# A helical minibinder against Mtss-1

A phenylalanine on a helix of Mtss-1, from Pristionchus, marked the site for this 84-residue minibinder. Beside it lay strands carrying both nonpolar and charged side chains, and then a loop near the end of the chain.

Target sequence: MLRMLRSAVAVSSRIATGVRAMSTSAVSKSDAKPSKADMNEVFKDNAAPRRRNAYSVNRVELIGGVSDEPRKLVAKNGKDYVILNVITNNTTKLPGGEVVETADRHSVTVFGKAADFVERNVTKGTRVVVHGRLHQSGGKLKEDGTYSQRQTNIHAEMVTPLARSTN

Starting binder sequence: SDLREIARAAAQGYRVARRLRRYPDNGGYGPLTDDDVRQIVANAARLWGDEDELRELLRVADDDSEDEELRAALAALREYYRSR

Folding the sequences together gives this model.
Amino acid sequence: MLRMLRSAVAVSSRIATGVRAMSTSAVSKSDAKPSKADMNEVFKDNAAPRRRNAYSVNRVELIGGVSDEPRKLVAKNGKDYVILNVITNNTTKLPGGEVVETADRHSVTVFGKAADFVERNVTKGTRVVVHGRLHQSGGKLKEDGTYSQRQTNIHAEMVTPLARSTN
Amino acid sequence: SDLREIARAAAQGYRVARRLRRYPDNGGYGPLTDDDVRQIVANAARLWGDEDELRELLRVADDDSEDEELRAALAALREYYRSR
């Protein structure tokens, strides 16, 4: 993968890591530059060493059908994003032989180039493969002393249509 | 877009497809076929590049890469265009 067309996909981050390590270059450059040496002493490192946190894995992959037309919205930072819902079905055979069928509806949020792609290529009824991570929001104390509902959605890095031949 | 980003995206699509292929039922969808894998790879690449850029990648890419995932992704992408 490093050769001429090496892609450091798995690592590099060009796609943010979960913590917003942003590569964007922009803020960026928050990333690291570990100079274990220099005055800094730490990896710069620099910087507060965010990389010293415990390792975590947060990954979701689904194949399912889009249940509603994707919707384009604007985030607080002015950037567009797209949301869509994906249905997955599951069949479980219980002890005793009974078969139970269930369906789950997953809220999926897509940003950047992937959002642009979804807007142009994905409609209600399209089957898709989704690759991304879980993201939680809500659960905050409100003025009346109650807590807002905690919600979980998927922040997708990849959403691709998948069609089968009708043969 | 940078051809390397497109190649990286194709390789990522291939890795995702390969993981999903290990689960043969997929909610009644059945095992992923070779054409499913090709579609996933091509559409992953298309998040980053248009058709001309994808064709350029295929024209300049070296099929002898020692990176097996990249080689497999490029092969899937070539077959996608050949079958279309």
């Amino acid at each position: 993968m490093l050769r001429m067309l090496r892609s450091a996909v798995a690592v590099s981050s060009r796609i943010a890591t979960g913590v917003r390590a942003m590569s964007t270059s922009a803020v960026s450059k928050s990333d690291a530059k570990p100079s274990k040496a220099d005055m800094n002493e730490v990896f710069k490192d620099n910087a507060a060493p965010r990389r010293r946190n415990a390792y975590s894995v947060n990954r979701v992959e689904l194949i399912g059908g889009v249940s509603d037309e994707p919707r384009k919205l604007v985030a607080k930072n002015g950037k567009d994003y797209v949301i869509l819902n994906v249905i997955t079905n599951n069949t479980t055979k219980l002890p005793g032989g009974e078969v139970v069928e269930t369906a789950d509806r997953h809220s999926v949020t897509v940003f950047g180039k992937a959002a642009d792609f979804v807007e142009r290529n994905v409609t209600k009824g399209t089957r898709v493969v989704v690759h991304g991570r879980l993201h939680q929001s809500g659960g905050k104390l409100k003025e009346d002393g109650t807590y807002s509902q905690r919600q979980t959605n998927i922040h997708a890095e990849m959403v691709t249509p998948l069609a089968r031949s009708t043969n | 877009s940078d051809l390397r980003e497109i190649a990286r995206a194709a390789a990522q699509g291939y890795r995702v497809a390969r993981r999903l292929r290990r689960y043969p039922d997929n909610g009644g969808y059945g095992p992923l076929t070779d054409d499913d894998v090709r579609q996933i790879v091509a559409n992953a690449a298309r998040l980053w590049g248009d058709e001309d850029e994808l064709r350029e990648l295929l024209r300049v890419a070296d099929d002898d890469s020692e990176d097996e995932e990249l080689r497999a992704a490029l092969a899937a992408l070539r077959e996608y265009y050949r079958s279309r």

Every complex here was modelled, and every binding outcome is a prediction drawn from those models.

The binder's first helix lay across the target's Glu61, Ile63, Val129, His131 and Met158. Its second helix ran from the target's Leu162 and Arg164 to Phe117 and Lys113. Each step edited the incumbent, the best design so far. Edited residues are always the binder's, and the residues they touch are the target's.

## The periphery and the second helix

The first step changed Ala7 to Arg and Leu70 to Ile, neither of which had a steady target contact. Binding probably stayed about the same, and the starting design was retained. The new side chains did not engage the target either.

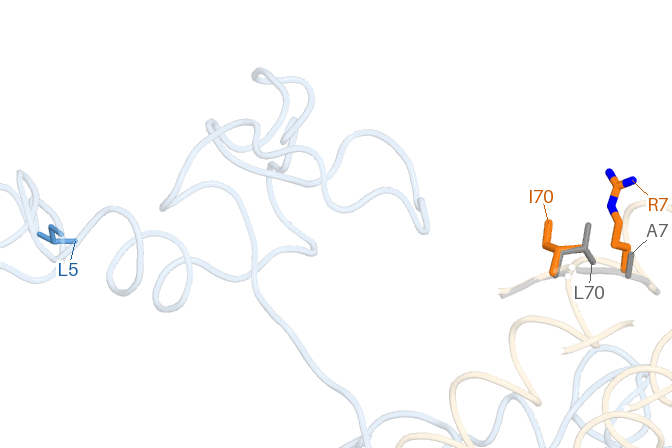
Ala7 to Arg and Leu70 to Ile, shown with target Leu5; in the close-ups, old side chains are gray, new ones orange and target residues blue. Dashes in these pictures mark polar contacts in a single prediction; the text goes by what most predictions agree on, which may be fewer bonds.

Next came Ile40 to Leu, Trp48 to Asp, Ser65 to Asp and Asp67 to Phe. Ile40 had rested on Val129 and Leu162, and Trp48 on Lys113, while the two loop residues made no lasting contact. We'd expect far weaker binding than the incumbent's. The variant could not be placed reliably on the target, leaving no contacts to apportion blame.

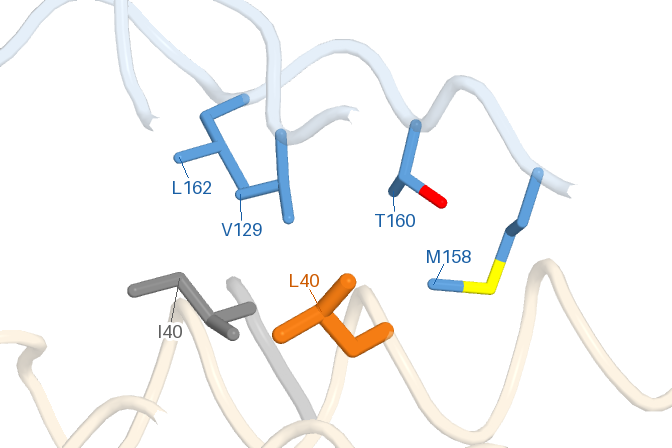
Ile40 to Leu, with target Val129, Met158, Thr160 and Leu162.

Ala7 to Glu was then paired with Leu47 to Met, where the leucine had lain against Ala114 and Phe117. This variant was predicted to bind better and became the incumbent. In a shifted pose, Met47 kept both partners and reached Met158, Val159 and Thr160. Its longer, flexible side chain plausibly filled the space between the target's helix and strand. Glu7 made no steady contact, though its contribution was not tested separately.

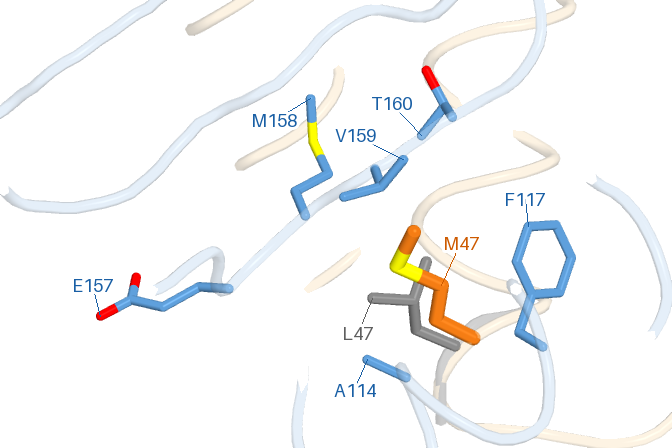
Leu47 to Met, the old binder laid onto the new pose, with target Ala114, Phe117 and Glu157 through Thr160.

The following step combined Arg46 to Pro, Met47 to Gln, Asp63 to Ser and Arg78 to Glu. Arg46 had leaned on Phe117 and hydrogen-bonded to Asn121, Met47 sat beside it, and the other two were off the interface. Swapped into the incumbent, these edits severely impaired predicted binding. Gln47 found hydrogen bonds to Thr160 and the Val159 backbone, but Pro46 lost both of the arginine's partners. A proline, lacking a backbone NH, may also have distorted the helix.

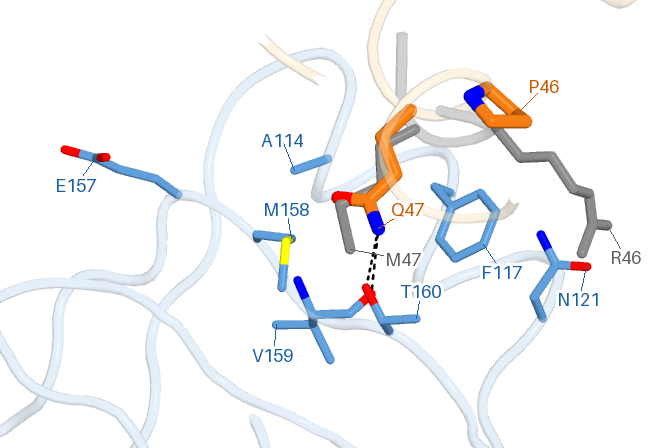
Met47 to Gln and Arg46 to Pro, with target Ala114, Phe117, Asn121 and Glu157 through Thr160.

## Across the strands

Val16 to Pro and Ile40 to Ser altered both helices: the valine had touched Glu61, His131 and Met158, and the isoleucine Val129 and Leu162. The model said the interface was greatly weakened, and it offered no trustworthy pose. Either a proline within a helix or the loss of a bulky nonpolar side chain could have been responsible.

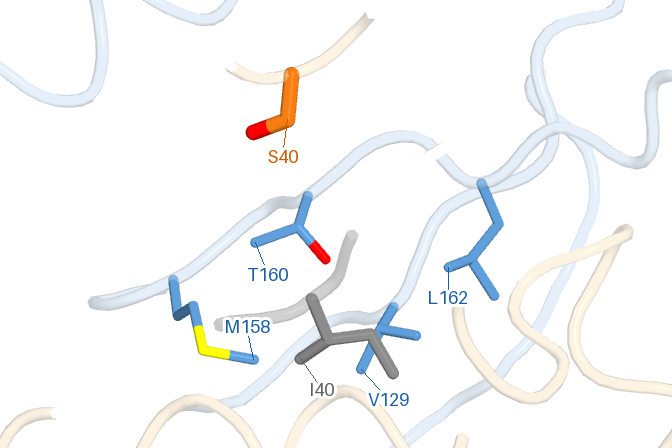
Ile40 to Ser, the variant laid onto the earlier pose, with target Val129, Met158, Thr160 and Leu162.

Gly13 to Gln came with Trp48 to Tyr. The glycine had only grazed Met158, and the tryptophan had lain along Lys113. Binding probably persisted about unchanged, so the incumbent stayed. Gln13 met Met158 and hydrogen-bonded to His131 and Thr160, while Tyr48 kept Lys113. However, the pose moved, taking the binder's Val16 off Met158 and its Leu20 off Val129, so gains and losses may have cancelled.

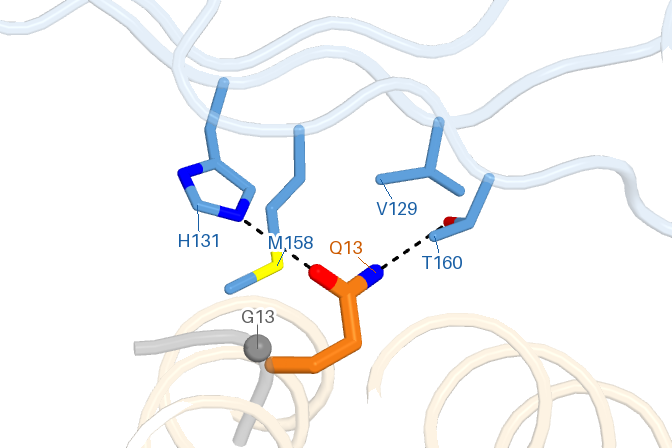
Gly13 to Gln, with target Val129, His131, Met158 and Thr160.

The next step made Gln12 to Leu, Asn26 to Ala, Trp48 to Leu and Ala61 to Tyr. Gln12 had hydrogen-bonded to His131, Asn26 had touched Ile63, Trp48 still met Lys113, and Ala61 had no steady partner. We'd expect stronger binding than the incumbent's, and all four edits were carried forward. Leu12 lay against His131, Glu157 and Met158, whereas Ala26 and Leu48 only brushed the target and Tyr61 stayed clear. Trading an exposed hydrogen bond for broader nonpolar contact at position 12 seemed the likeliest explanation, although no variant isolated it.

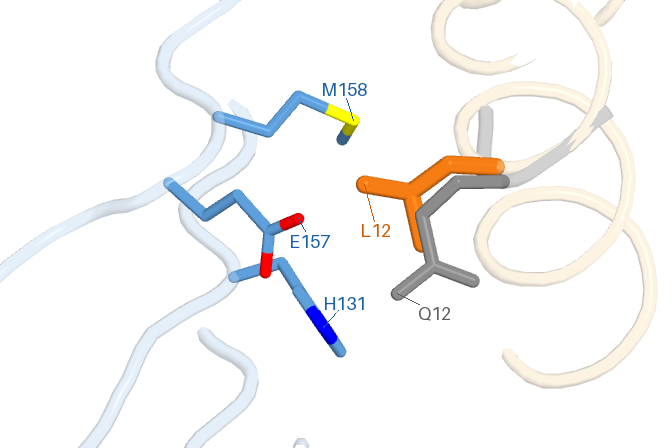
Gln12 to Leu, with target His131, Glu157 and Met158.

Glu5 to Arg, Val16 to Ile, Leu20 to Met and Ala44 to Leu followed. Glu5 had no steady partner, Val16 sat on Glu61, His131 and Met158, Leu20 on Ile63, and Ala44 on Met158. The variant was predicted to bind far worse. Met20 added Glu61 and Val129, but Arg5 approached the like-charged Lys113, Ile16 lost Glu61, and the binder's Leu12 left His131 and Glu157. Extra bulk around Met158 may have forced the accompanying shift in pose.

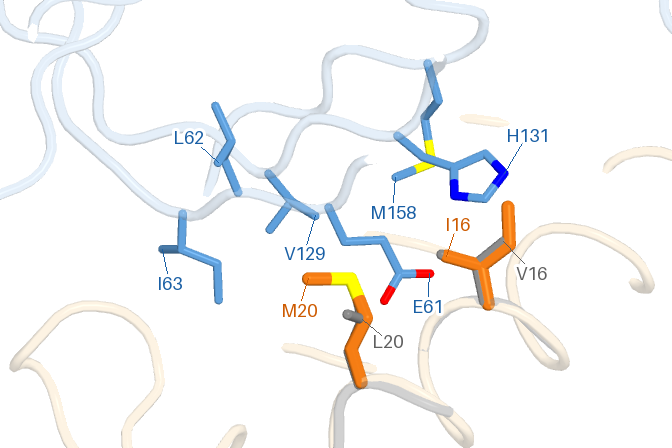
Leu20 to Met and Val16 to Ile, the old binder laid onto the new pose, with target Glu61, Ile63, Val129, His131 and Met158.

Glu5 to Tyr was tried with Val16 to Arg, again replacing one idle residue and the valine over Glu61, His131 and Met158. In the incumbent, this pair sharply reduced computed binding. Tyr5 found no partner. Arg16 formed a salt bridge with Glu157 but came near the positive Arg59, and the shifted pose again pulled the binder's Leu12 off His131 and Glu157. A long, charged side chain probably fitted poorly here.

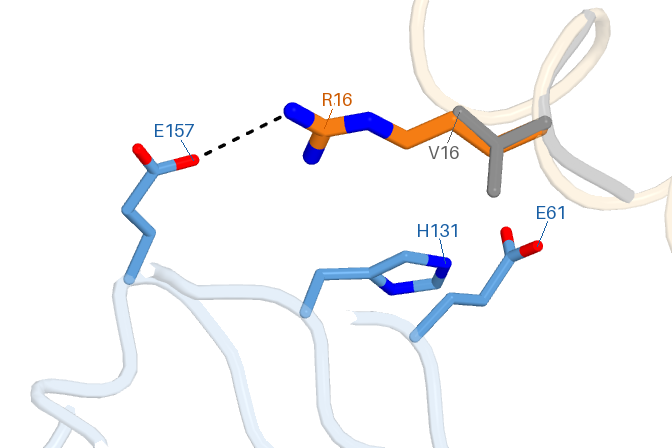
Val16 to Arg, the old binder laid onto the new pose, with target Glu61, His131 and Glu157.

Gly13 to Ile was combined with Gln39 to Asp. Gly13 had skimmed Met158, while Gln39 had lain on Leu162 and Ala163 and hydrogen-bonded to the latter's backbone. The model indicated a much weaker interface. The shorter Asp39 hardly reached Ala163, and Ile13 settled on Met158 as the binder's Val16 left both it and His131. Glutamine had been tolerated at position 13, so size alone was an unlikely explanation; branching there, or the lost loop contacts, could have mattered.

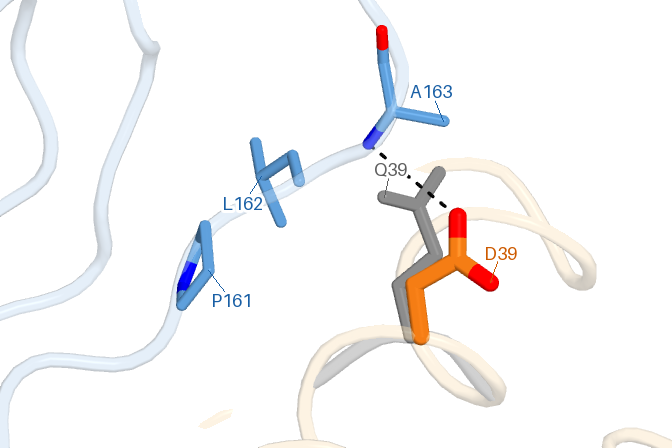
Gln39 to Asp, the old binder laid onto the new pose, with target Pro161, Leu162 and Ala163.

Then came Val16 to Ile, Asp35 to Glu, Ala44 to Val and Leu48 to Met. Val16 and Ala44 both bordered Met158, Asp35 had no steady partner, and Leu48 brushed Lys113. Binding probably deteriorated greatly, conservative as the edits looked. Ile16 and Val44 kept Met158, but the pose moved and the binder's Leu12 once more lost His131 and Glu157. Enlarging positions 16 and 44 together had twice given this pattern, suggesting little spare room.

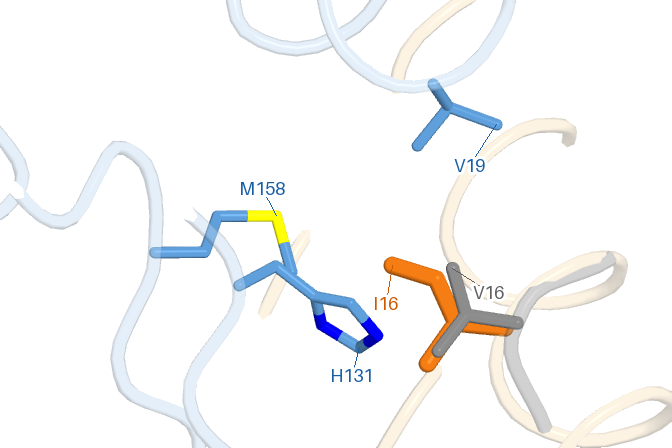
Val16 to Ile, the old binder laid onto the new pose, with target Val19, His131 and Met158.

Leu12 to Arg accompanied Gly27 to Gln. The leucine had covered His131, Glu157 and Met158, and the glycine had just reached Arg127. We'd expect binding weaker than the incumbent's. Arg12 kept His131 and formed a salt bridge with Glu157 but gave up Met158, while Gln27 made only glancing contacts. The charge pair apparently did not repay the lost nonpolar contact, though Gln27 may have shared the cost.

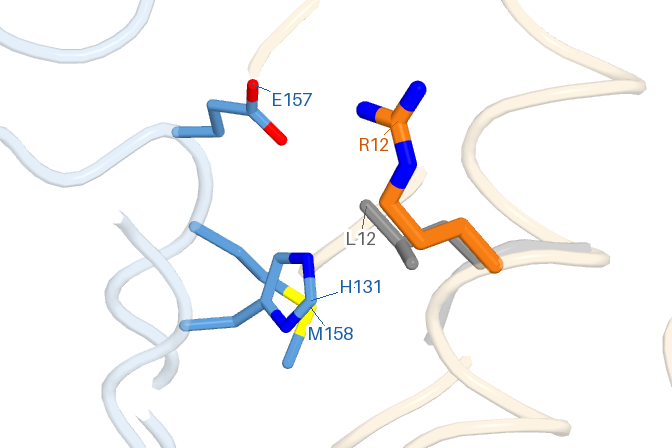
Leu12 to Arg, with target His131, Glu157 and Met158.

## Around Phe117 and the flanks of the site

Glu5 to Tyr returned, now with Arg46 to Phe; only the arginine had been engaged, with Phe117 and Asn121. This variant bound far worse in the prediction. Phe46 still met Phe117, but the hydrogen bond to Asn121 vanished and the pose shifted. An aromatic ring seemed a poor substitute for arginine's polar tip, although Tyr5, still without a partner, could not be excluded as a cause.

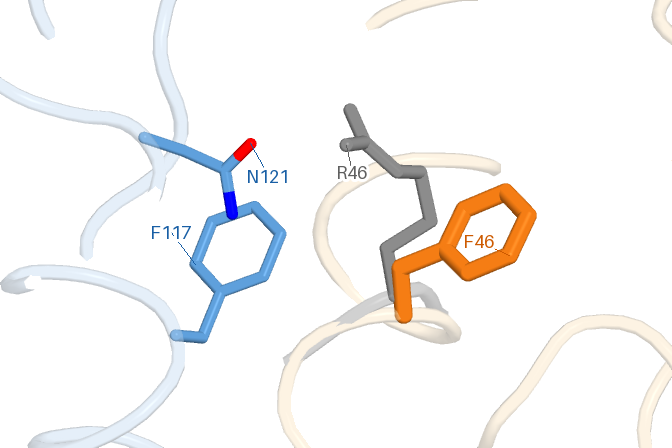
Arg46 to Phe, with target Phe117 and Asn121.

Another step made Gly27 to Pro, Pro31 to Gly, Ala45 to His and Met47 to Gln. Gly27 and Pro31 had lightly touched Arg127 and Arg164 respectively, Ala45 had no steady partner, and Met47 spanned Ala114, Phe117, Met158 and Val159. Together the edits badly impaired modelled binding, and no dependable pose emerged. Altered loop geometry and a polar group at position 47 were both plausible causes.

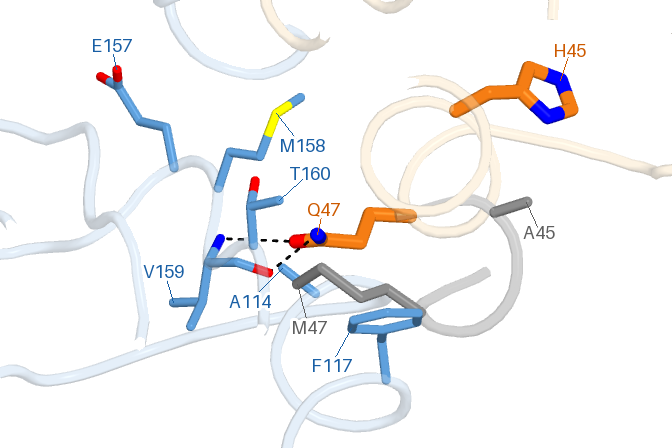
Met47 to Gln and Ala45 to His, with target Ala114, Phe117 and Glu157 through Thr160.

Leu20 to Phe and Leu48 to Phe replaced one leucine resting on Ile63 and another grazing Lys113. The model said the interface weakened. Yet Phe20 spread over Glu61, Leu62, Ile63 and Val129, and Phe48 lay against Lys113. The binder's Leu12 did lose Glu157, but the contacts did not clearly explain the decline.

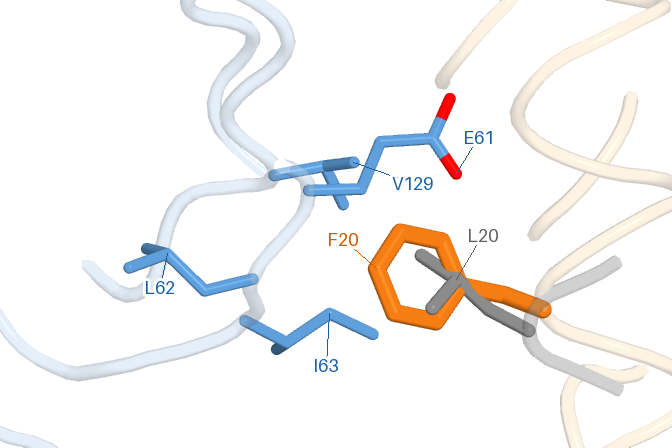
Leu20 to Phe, with target Glu61, Leu62, Ile63 and Val129.

Leu32 to Val went in with Arg46 to Ile. Leu32 had skirted Ile63, Leu162 and Arg164, while Arg46 held Phe117 and Asn121. Binding probably fell steeply. Val32 had no steady contact, and Ile46 kept only Phe117 in a shifted pose. As with proline and phenylalanine at position 46, the missing hydrogen bond to Asn121 was a likely contributor.

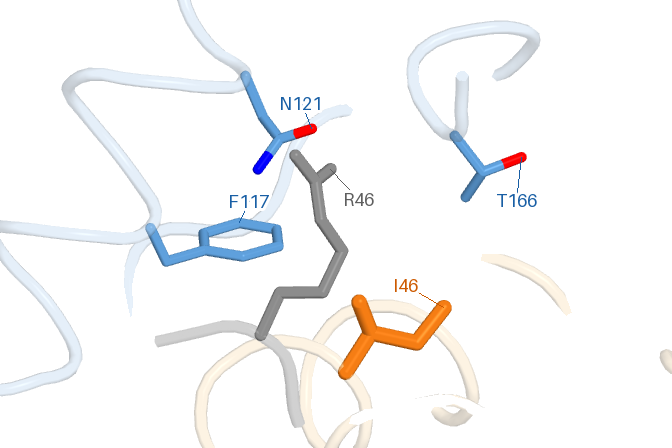
Arg46 to Ile, with target Phe117, Asn121 and Thr166.

Leu32 to Asp and Met47 to Glu put carboxylates in place of that lightly engaged leucine and the methionine between Phe117 and Met158. We'd expect far weaker binding than the incumbent's, and the complex could not be modelled with confidence. Burying charge in such nonpolar surroundings was probably costly.

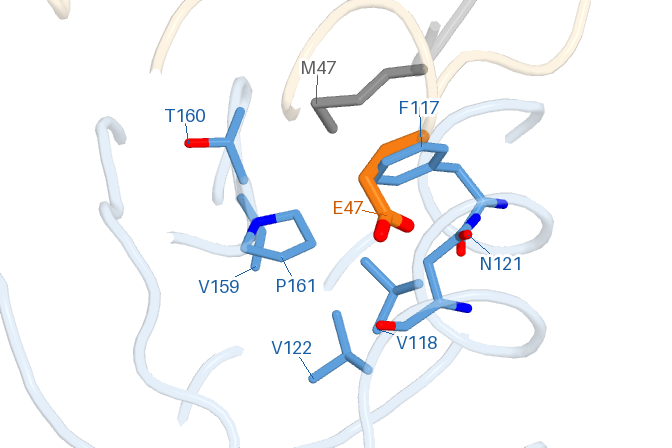
Met47 to Glu, the variant laid onto the earlier pose, with target Phe117, Val118, Asn121, Val122 and Val159 through Pro161.

## The whole interface

The best design carried Ala7 to Glu, Gln12 to Leu, Asn26 to Ala, Leu47 to Met, Trp48 to Leu and Ala61 to Tyr. It was predicted to bind far better than the start, with a confidently modelled interface.

Final binder sequence: SDLREIERAAALGYRVARRLRRYPDAGGYGPLTDDDVRQIVANAARMLGDEDELRELLRVYDDDSEDEELRAALAALREYYRSR

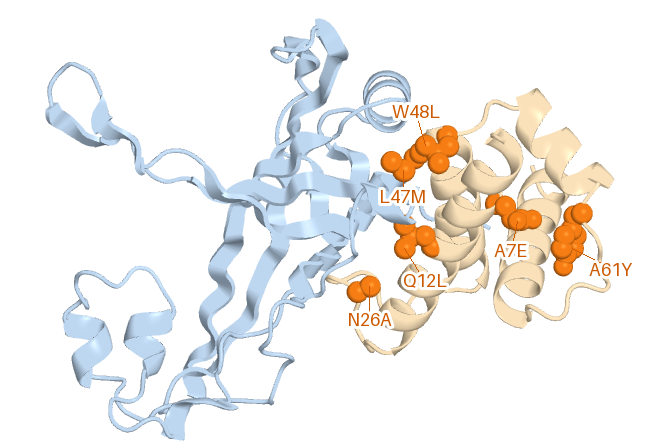
The final complex, with the target pale blue, the binder pale orange and side chains that differ from the start as orange spheres.

The predictions favored nonpolar side chains of well-matched size around the target's Met158 and Phe117. On the binder, that meant leucine at 12, a flexible methionine at 47, and compact Val16 and Ala44, with Leu20 on the target's Ile63 and Ile40 on its Val129 and Leu162.

Around that core, the favored design kept its polar anchors: Arg46 to the target's Asn121, Gln39 and Asn43 to the backbone of its Ala163 and Pro161, Arg19 to its Glu61, and Asp36 and Tyr29 to its Arg164. Position 48 appeared more forgiving, accepting tryptophan, tyrosine or leucine.

Because edits came in groups, the warnings are inferences. The models argued against helix prolines, polar or charged residues at 47, arginine at 12 or 16, added bulk at 16 and 44, and giving up Arg46. New contacts were a poor bargain when they displaced the ones already seated on the target's strands.